The target is a carrier domain-containing protein from an unclassified Phenylobacterium, possibly a single domain of it: MEFNELRQLMADVFECDAEKITIDSTPDTLEAWDSLRLLDLILAIEQQADIEISPDRLEDMMSVPAILGIIKETQAGR

The starting binder is a nanobody, numbered sequentially along its chain: EVQLVESGGGLVQPGGSLRLSCAASGVTGPIYLMGWFRQAPGKGREFVATHRSWRGTERTNYADSVKGRFTISRDNAGNSVYLQMNSLRAEDTAVYYCLFVILGPPPSSLLLLYWGQGTQVTVSS

This is the structural model for those sequences.
Amino acid sequence: MEFNELRQLMADVFECDAEKITIDSTPDTLEAWDSLRLLDLILAIEQQADIEISPDRLEDMMSVPAILGIIKETQAGR
Amino acid sequence: EVQLVESGGGLVQPGGSLRLSCAASGVTGPIYLMGWFRQAPGKGREFVATHRSWRGTERTNYADSVKGRFTISRDNAGNSVYLQMNSLRAEDTAVYYCLFVILGPPPSSLLLLYWGQGTQVTVSS
């Protein structure tokens, strides 16, 4: 899953404009990014990418690069 | 504070069965996921099984190596998770860890991960 796909999922889940979401976005920069929305985002990612993110990685999903990295590792089977 | 207590490990012959338990105390928020991981000597920690509940949907998942042999379950009071392990093999030998993922309250962005101290399972003829 590439950034533009993730960006659109985040916009849909956080109910905000996709243009507000950048590679530098974190929970500190996006008010809608809380634990409830993060869980909804994780399920949307898993459904769209047809993957299952290991639960021991969930605490690390606190930035756009971290989320992209975890998705790519999960898709590669690493 | 949240504390997890694992039990049920031990020594068993190949083909045998064990039931692991993990009881949580001090839980003050919704539990999103309960699960089991294992670590054999000299290897990385490996996913075994999960039970997750979100938005009224419950789902279990298993590693391919344990499907059909292991069953995850929980009690209805909500704070204990179990792993029934049947048809045990030498390659199942590991320290087994339970994991709870608990929701931080809004506006918090935190998912809180709690791990047990581990229980040894040894499958040896």

All structures and outcomes here are computed, and every statement about binding rests on a prediction for the interface rather than a measurement.

The first mutant, Leu113Tyr in the binder's CDR3, is predicted to impair binding. The original leucine lies against target Asp56 and Glu59, whereas the tyrosine mutant cannot be placed on the target with confidence. The ring may be too bulky for this site, and the starting design remains the running best.

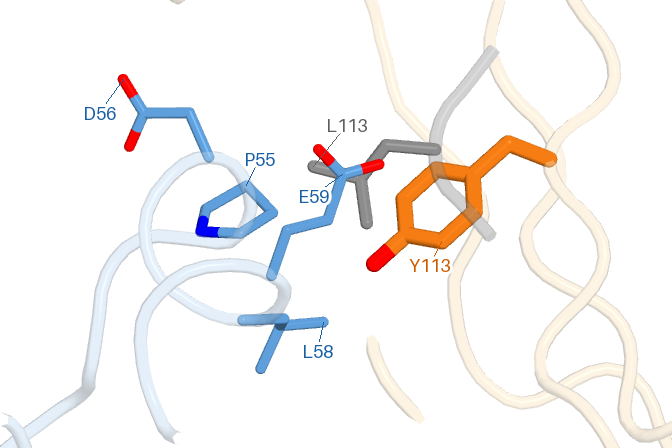
Leu113Tyr beside target Pro55, Asp56, Leu58 and Glu59, with the old side chain in gray, the new one in orange and the target's residues in blue. These views use one predicted model apiece and draw its polar contacts as dashes; the text counts only contacts that most of the models share.

With Leu99Phe/Ser108Leu, both in CDR3, predicted affinity decreases sharply. In the starting design, Leu99 rests on target Pro55, and Ser108 hydrogen-bonds through its backbone to target Ser35. The mutant has no reliable modelled pose. Either larger side chain could disturb the fit of the loop, but their effects cannot be separated here.

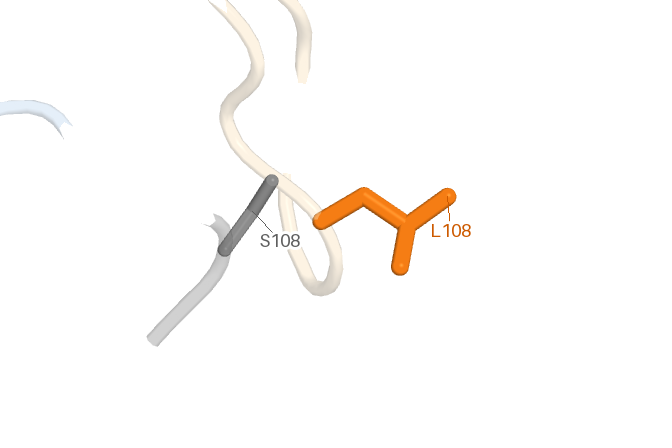
Ser108Leu, with no target residue near enough to be drawn.

The CDR3 swap Leu111Ile is predicted to be advantageous. Leucine touches a hydrophobic patch formed by target Leu38, Leu39 and Leu58. Isoleucine keeps the contacts with Leu38 and Leu39, and elsewhere binder Arg59 settles against target Glu52. These changes do not clearly explain the gain, though a side chain that branches closer to the backbone may fit the patch better. This mutant becomes the running best.

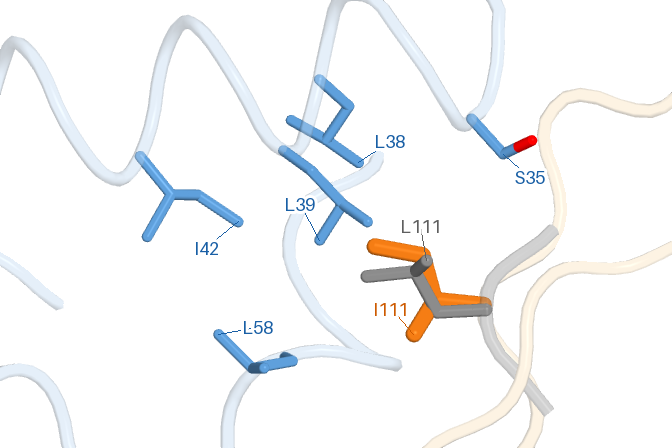
Leu111Ile among target Ser35, Leu38, Leu39, Ile42 and Leu58.

Val101Trp, also in CDR3, is much less likely to bind, by the model. Valine only grazes target Pro55 and Leu58, which might suggest room to grow, yet the tryptophan mutant yields no dependable pose. A light contact need not mean that there is space for a large ring.

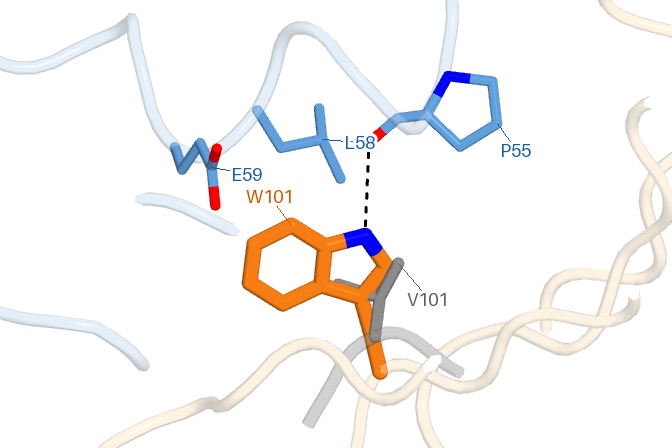
Val101Trp near target Pro55, Leu58 and Glu59.

At the same position, Val101Glu is predicted to be severely damaging. The placement of the binder is again uncertain. Glutamate would bring a charge toward nonpolar target Pro55 and Leu58, close to the acidic Asp56 and Glu59. Taken together, the two swaps suggest that this site prefers a small, nonpolar side chain.

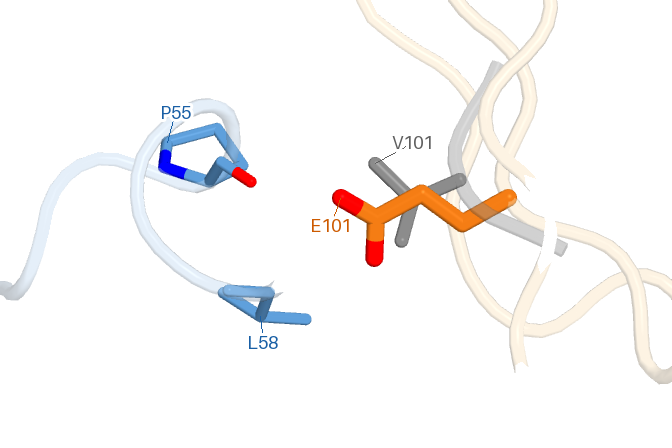
Val101Glu near target Pro55 and Leu58.

Leu33Asp/Thr57Ile, in CDR1 and CDR2 respectively, is predicted to be tolerated, with little net change. Aspartate touches target Pro55 as leucine does, and neither threonine nor isoleucine at binder position 57 makes a lasting contact. Binder Arg52 gains a hydrogen bond to the backbone of target Ile53 but leaves target Leu43, one of several shifts that may offset each other. Neither swap is carried forward.

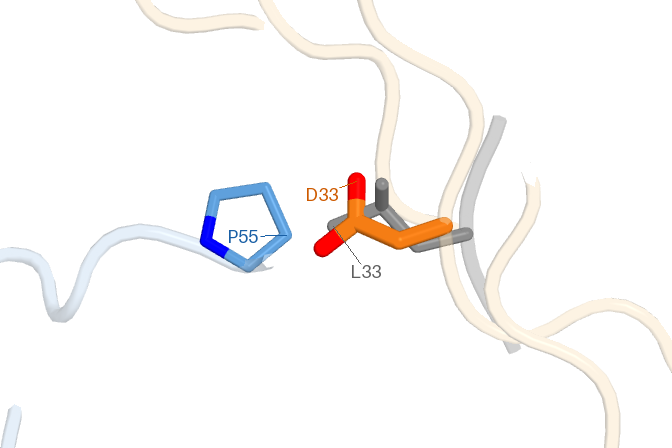
Leu33Asp next to target Pro55.

Ser109His in CDR3 leaves predicted affinity essentially unchanged. Serine lies against target Pro27 and Asp34, while histidine touches target Leu36 and hydrogen-bonds through its backbone to target Ser35. Binder Ile111 also reaches target Ser35, but binder Leu103 loses both that residue and target Leu36. The loop appears to trade contacts without profit, and the running best keeps its serine.

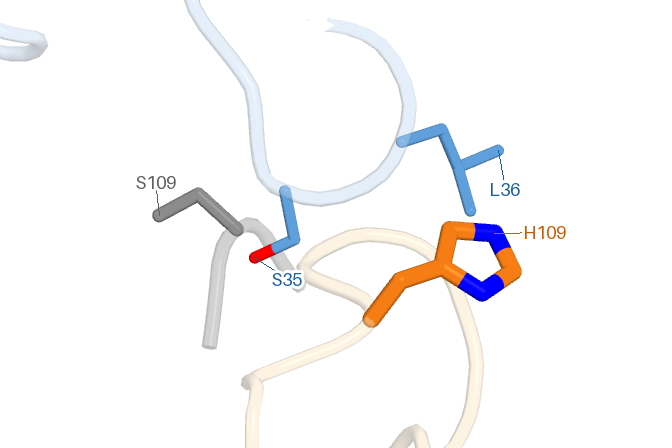
Ser109His with target Ser35 and Leu36, the old binder laid onto the new pose.

Predicted affinity decreases greatly with Tyr32Lys in CDR1. The tyrosine ring covers target Leu39 and Leu58, and with lysine the model finds no convincing arrangement of the complex. A flexible, charged side chain is probably a poor substitute for a broad aromatic face on these leucines, even though the target as a whole is acidic.

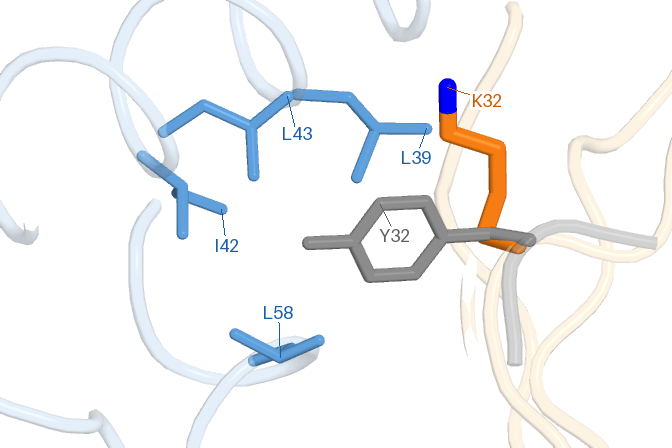
Tyr32Lys with target Leu39, Ile42, Leu43 and Leu58, the mutant laid onto the earlier design's pose.

Leu33Ala/Thr57Val is predicted to improve binding. Alanine still touches target Pro55, and valine reaches target Leu43, with which threonine has no steady contact. Valine resembles threonine in shape but has a methyl in place of the hydroxyl, which suits a leucine neighbour. Around them, binder Arg55 takes over from binder Arg52 against target Leu43, and binder Leu99 gains contact with target Asp56. Neither swap is tested alone, so the credit belongs to the pair, and both join Ile111 in the running best.

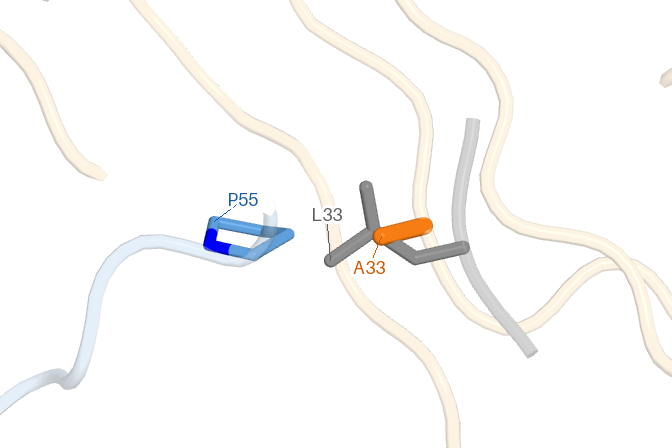
Leu33Ala next to target Pro55.

The single CDR3 swap Leu99Tyr is predicted to impair binding heavily. Leucine touches target Pro55 and Asp56, but tyrosine retains only Pro55. Other binder residues come away from the same helix: Thr50 from target Pro55, Leu113 from target Glu59 and Trp115 from target Asp56. The ring may wedge this part of the interface open, a reading consistent with the earlier mutant containing Phe99.

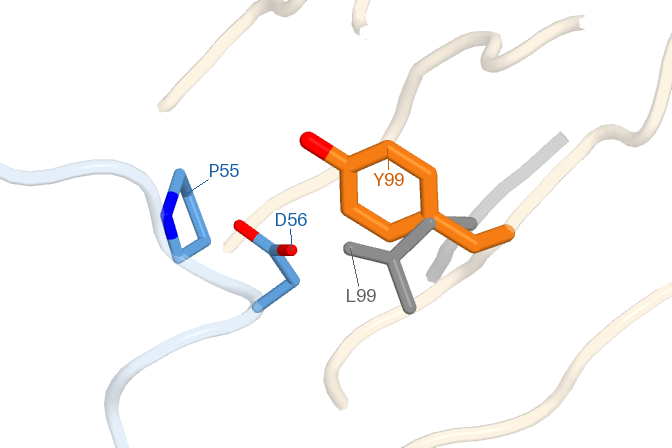
Leu99Tyr beside target Pro55 and Asp56.

Leu113Gln is less likely to bind than the running best, by the model. Glutamine preserves leucine's contacts with target Asp56 and Glu59 and adds a hydrogen bond to the backbone of Asp56, so the contacts do not explain the loss. One possibility is that the new bond fails to repay the cost of ordering a long polar side chain and stripping away its water.

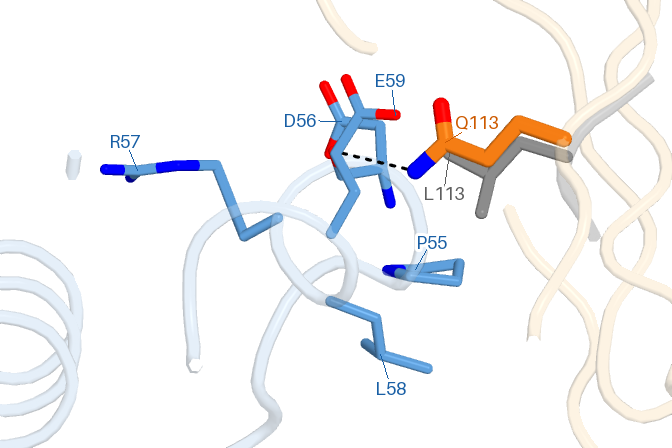
Leu113Gln alongside target Pro55, Asp56, Arg57, Leu58 and Glu59.

In CDR1, Ala33Trp is predicted to be damaging. Alanine touches only target Pro55, whereas tryptophan spreads across target Leu39, Ile42, Pro55 and Leu58. However, binder Arg55 loses target Leu43, and binder Ser109 loses target Leu36. The large ring may win its contacts by displacing the rest of the binder, so the running best retains alanine.

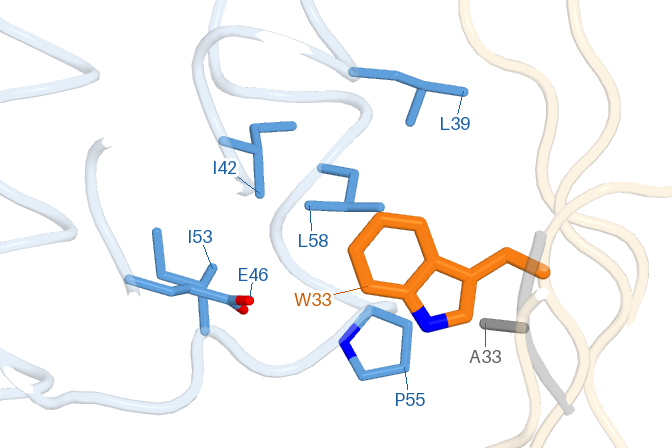
Ala33Trp among target Leu39, Ile42, Glu46, Ile53, Pro55 and Leu58.

For Tyr32Arg/Arg52Lys, in CDR1 and CDR2, predicted affinity decreases steeply. Arginine at binder position 32 keeps target Leu39 but gives up target Leu58. Lysine at binder position 52 maintains the salt bridge to target Glu46, adds another to target Glu52 and hydrogen-bonds to the backbone of target Ile53. Meanwhile binder Trp54 shifts toward target Ile42 and Leu58, losing target Leu36 and its hydrogen bond to target Asp40. Given the result for Tyr32Lys, removal of the tyrosine is a plausible cause, although a contribution from Arg52Lys cannot be excluded.

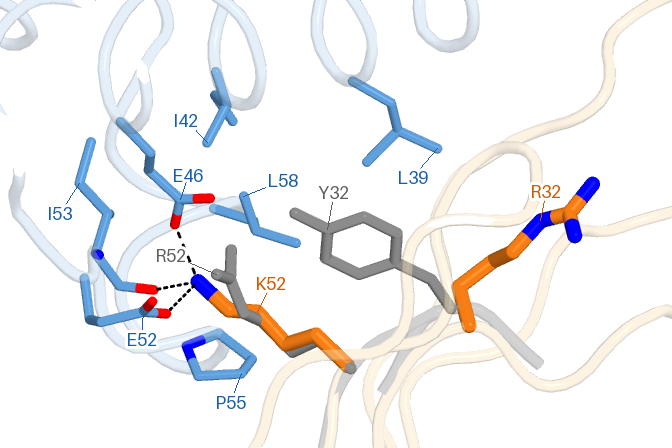
Tyr32Arg/Arg52Lys with target Leu39, Ile42, Glu46, Glu52, Ile53, Pro55 and Leu58.

With Leu113Asn in CDR3, predicted affinity increases. Like glutamine, asparagine keeps leucine's contacts with target Asp56 and Glu59 and hydrogen-bonds to the backbone of Asp56. It also hydrogen-bonds to Glu59 through both its side chain and its own backbone. Elsewhere, binder Tyr32 gains target Pro55 and binder Arg59 forms a salt bridge with target Glu52, while binder Arg55 and Val57 leave target Leu43. Since tyrosine and glutamine both fare worse than leucine, the site seems to reward a polar group only at the right reach. Asn113 enters the running best.

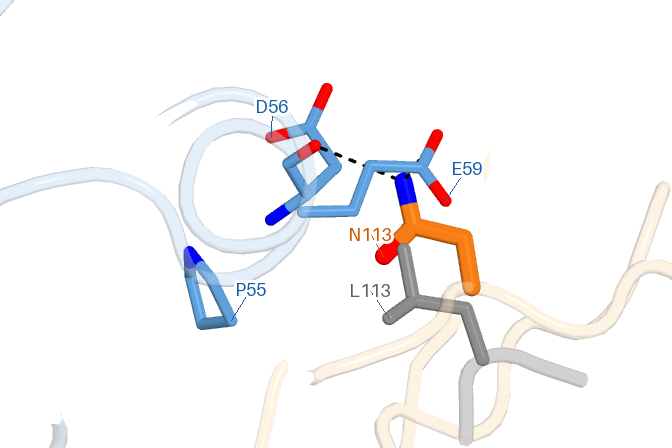
Leu113Asn beside target Pro55, Asp56 and Glu59.

The neighbouring CDR3 swaps Leu110Phe/Ile111Val are predicted to be tolerated, without a clear gain or loss. Leu110 only brushes target Ser35, and phenylalanine is similarly peripheral, lightly touching target Ser35 and Met62. In the running best, Ile111 contacts target Ser35, Leu38, Leu39 and Leu58, of which the smaller valine keeps Ser35 and Leu58. Valine's similar branching may suffice, or the phenylalanine may compensate. The pair is not kept.

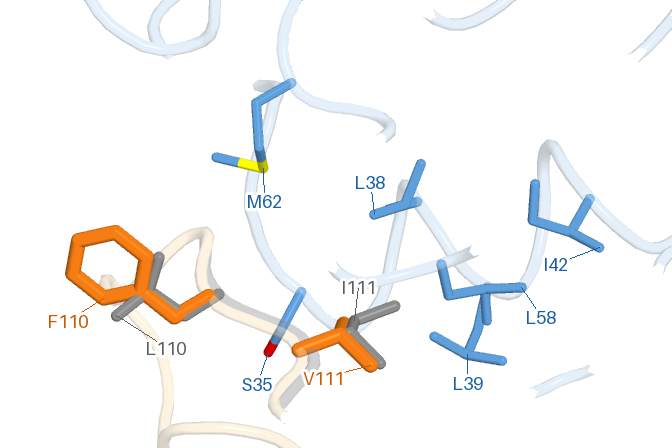
Leu110Phe/Ile111Val with target Ser35, Leu38, Leu39, Ile42, Leu58 and Met62.

The reversion Ile111Leu is predicted to impair binding. Leucine still reaches target Leu38, Leu39 and Leu58, but it lacks isoleucine's contact with target Ser35, and binder Tyr32 loses target Pro55. Isoleucine is thus preferred in two different backgrounds. Because the residues are isomers, the difference probably comes from shape, and Ile111 stays.

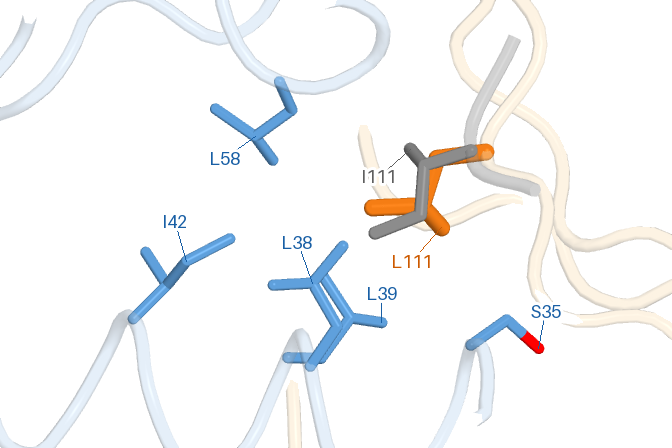
Ile111Leu among target Ser35, Leu38, Leu39, Ile42 and Leu58.

The best design overall is Leu33Ala/Thr57Val/Leu111Ile/Leu113Asn. It is predicted to bind far better than the starting nanobody, although confidence in its modelled interface is only moderate.

Its sequence is: EVQLVESGGGLVQPGGSLRLSCAASGVTGPIYAMGWFRQAPGKGREFVATHRSWRGVERTNYADSVKGRFTISRDNAGNSVYLQMNSLRAEDTAVYYCLFVILGPPPSSLILNYWGQGTQVTVSS

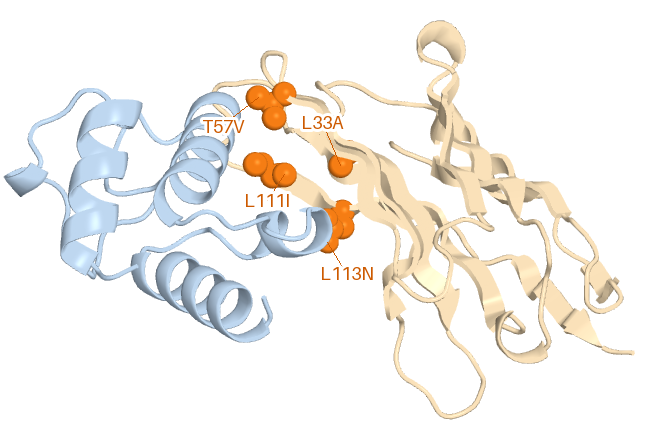
The whole final complex, with the target in pale blue, the binder in pale orange and the side chains that differ from the start as orange spheres.

On this target, the predictions favor close-fitting hydrophobic cover over Leu36, Leu38, Leu39, Leu43, Pro55 and Leu58. In the binder, that means the aromatic Tyr32, the beta-branched Ile111, and modest aliphatic side chains at Leu99 and Val101. A small residue at binder position 33 is favored in combination with Val57, which itself has no steady target contact in the final model. Binder Trp54, Leu103 and Pro106 complete the cover, though none is tested by a swap.

Around this core, the favored design supplies polar partners. Binder Asn113 offers a short amide to target Asp56 and Glu59. Binder Arg52, Arg55 and Arg59 form salt bridges with target Glu46, Asp40 and Glu52 respectively, and the backbone of binder Gly104 and Ser108 hydrogen-bonds to target Ser35, although the individual worth of these salt bridges and backbone bonds is not established. Binder positions 109 and 110 appear more permissive.

The predictions argue against large aromatic rings at binder positions 33, 99, 101 and 113, a positive charge in place of Tyr32, a negative charge at position 101, and the longer amide at position 113. They favor side chains whose shape and reach fit the site without dislodging their neighbours, even over those that touch more of the target.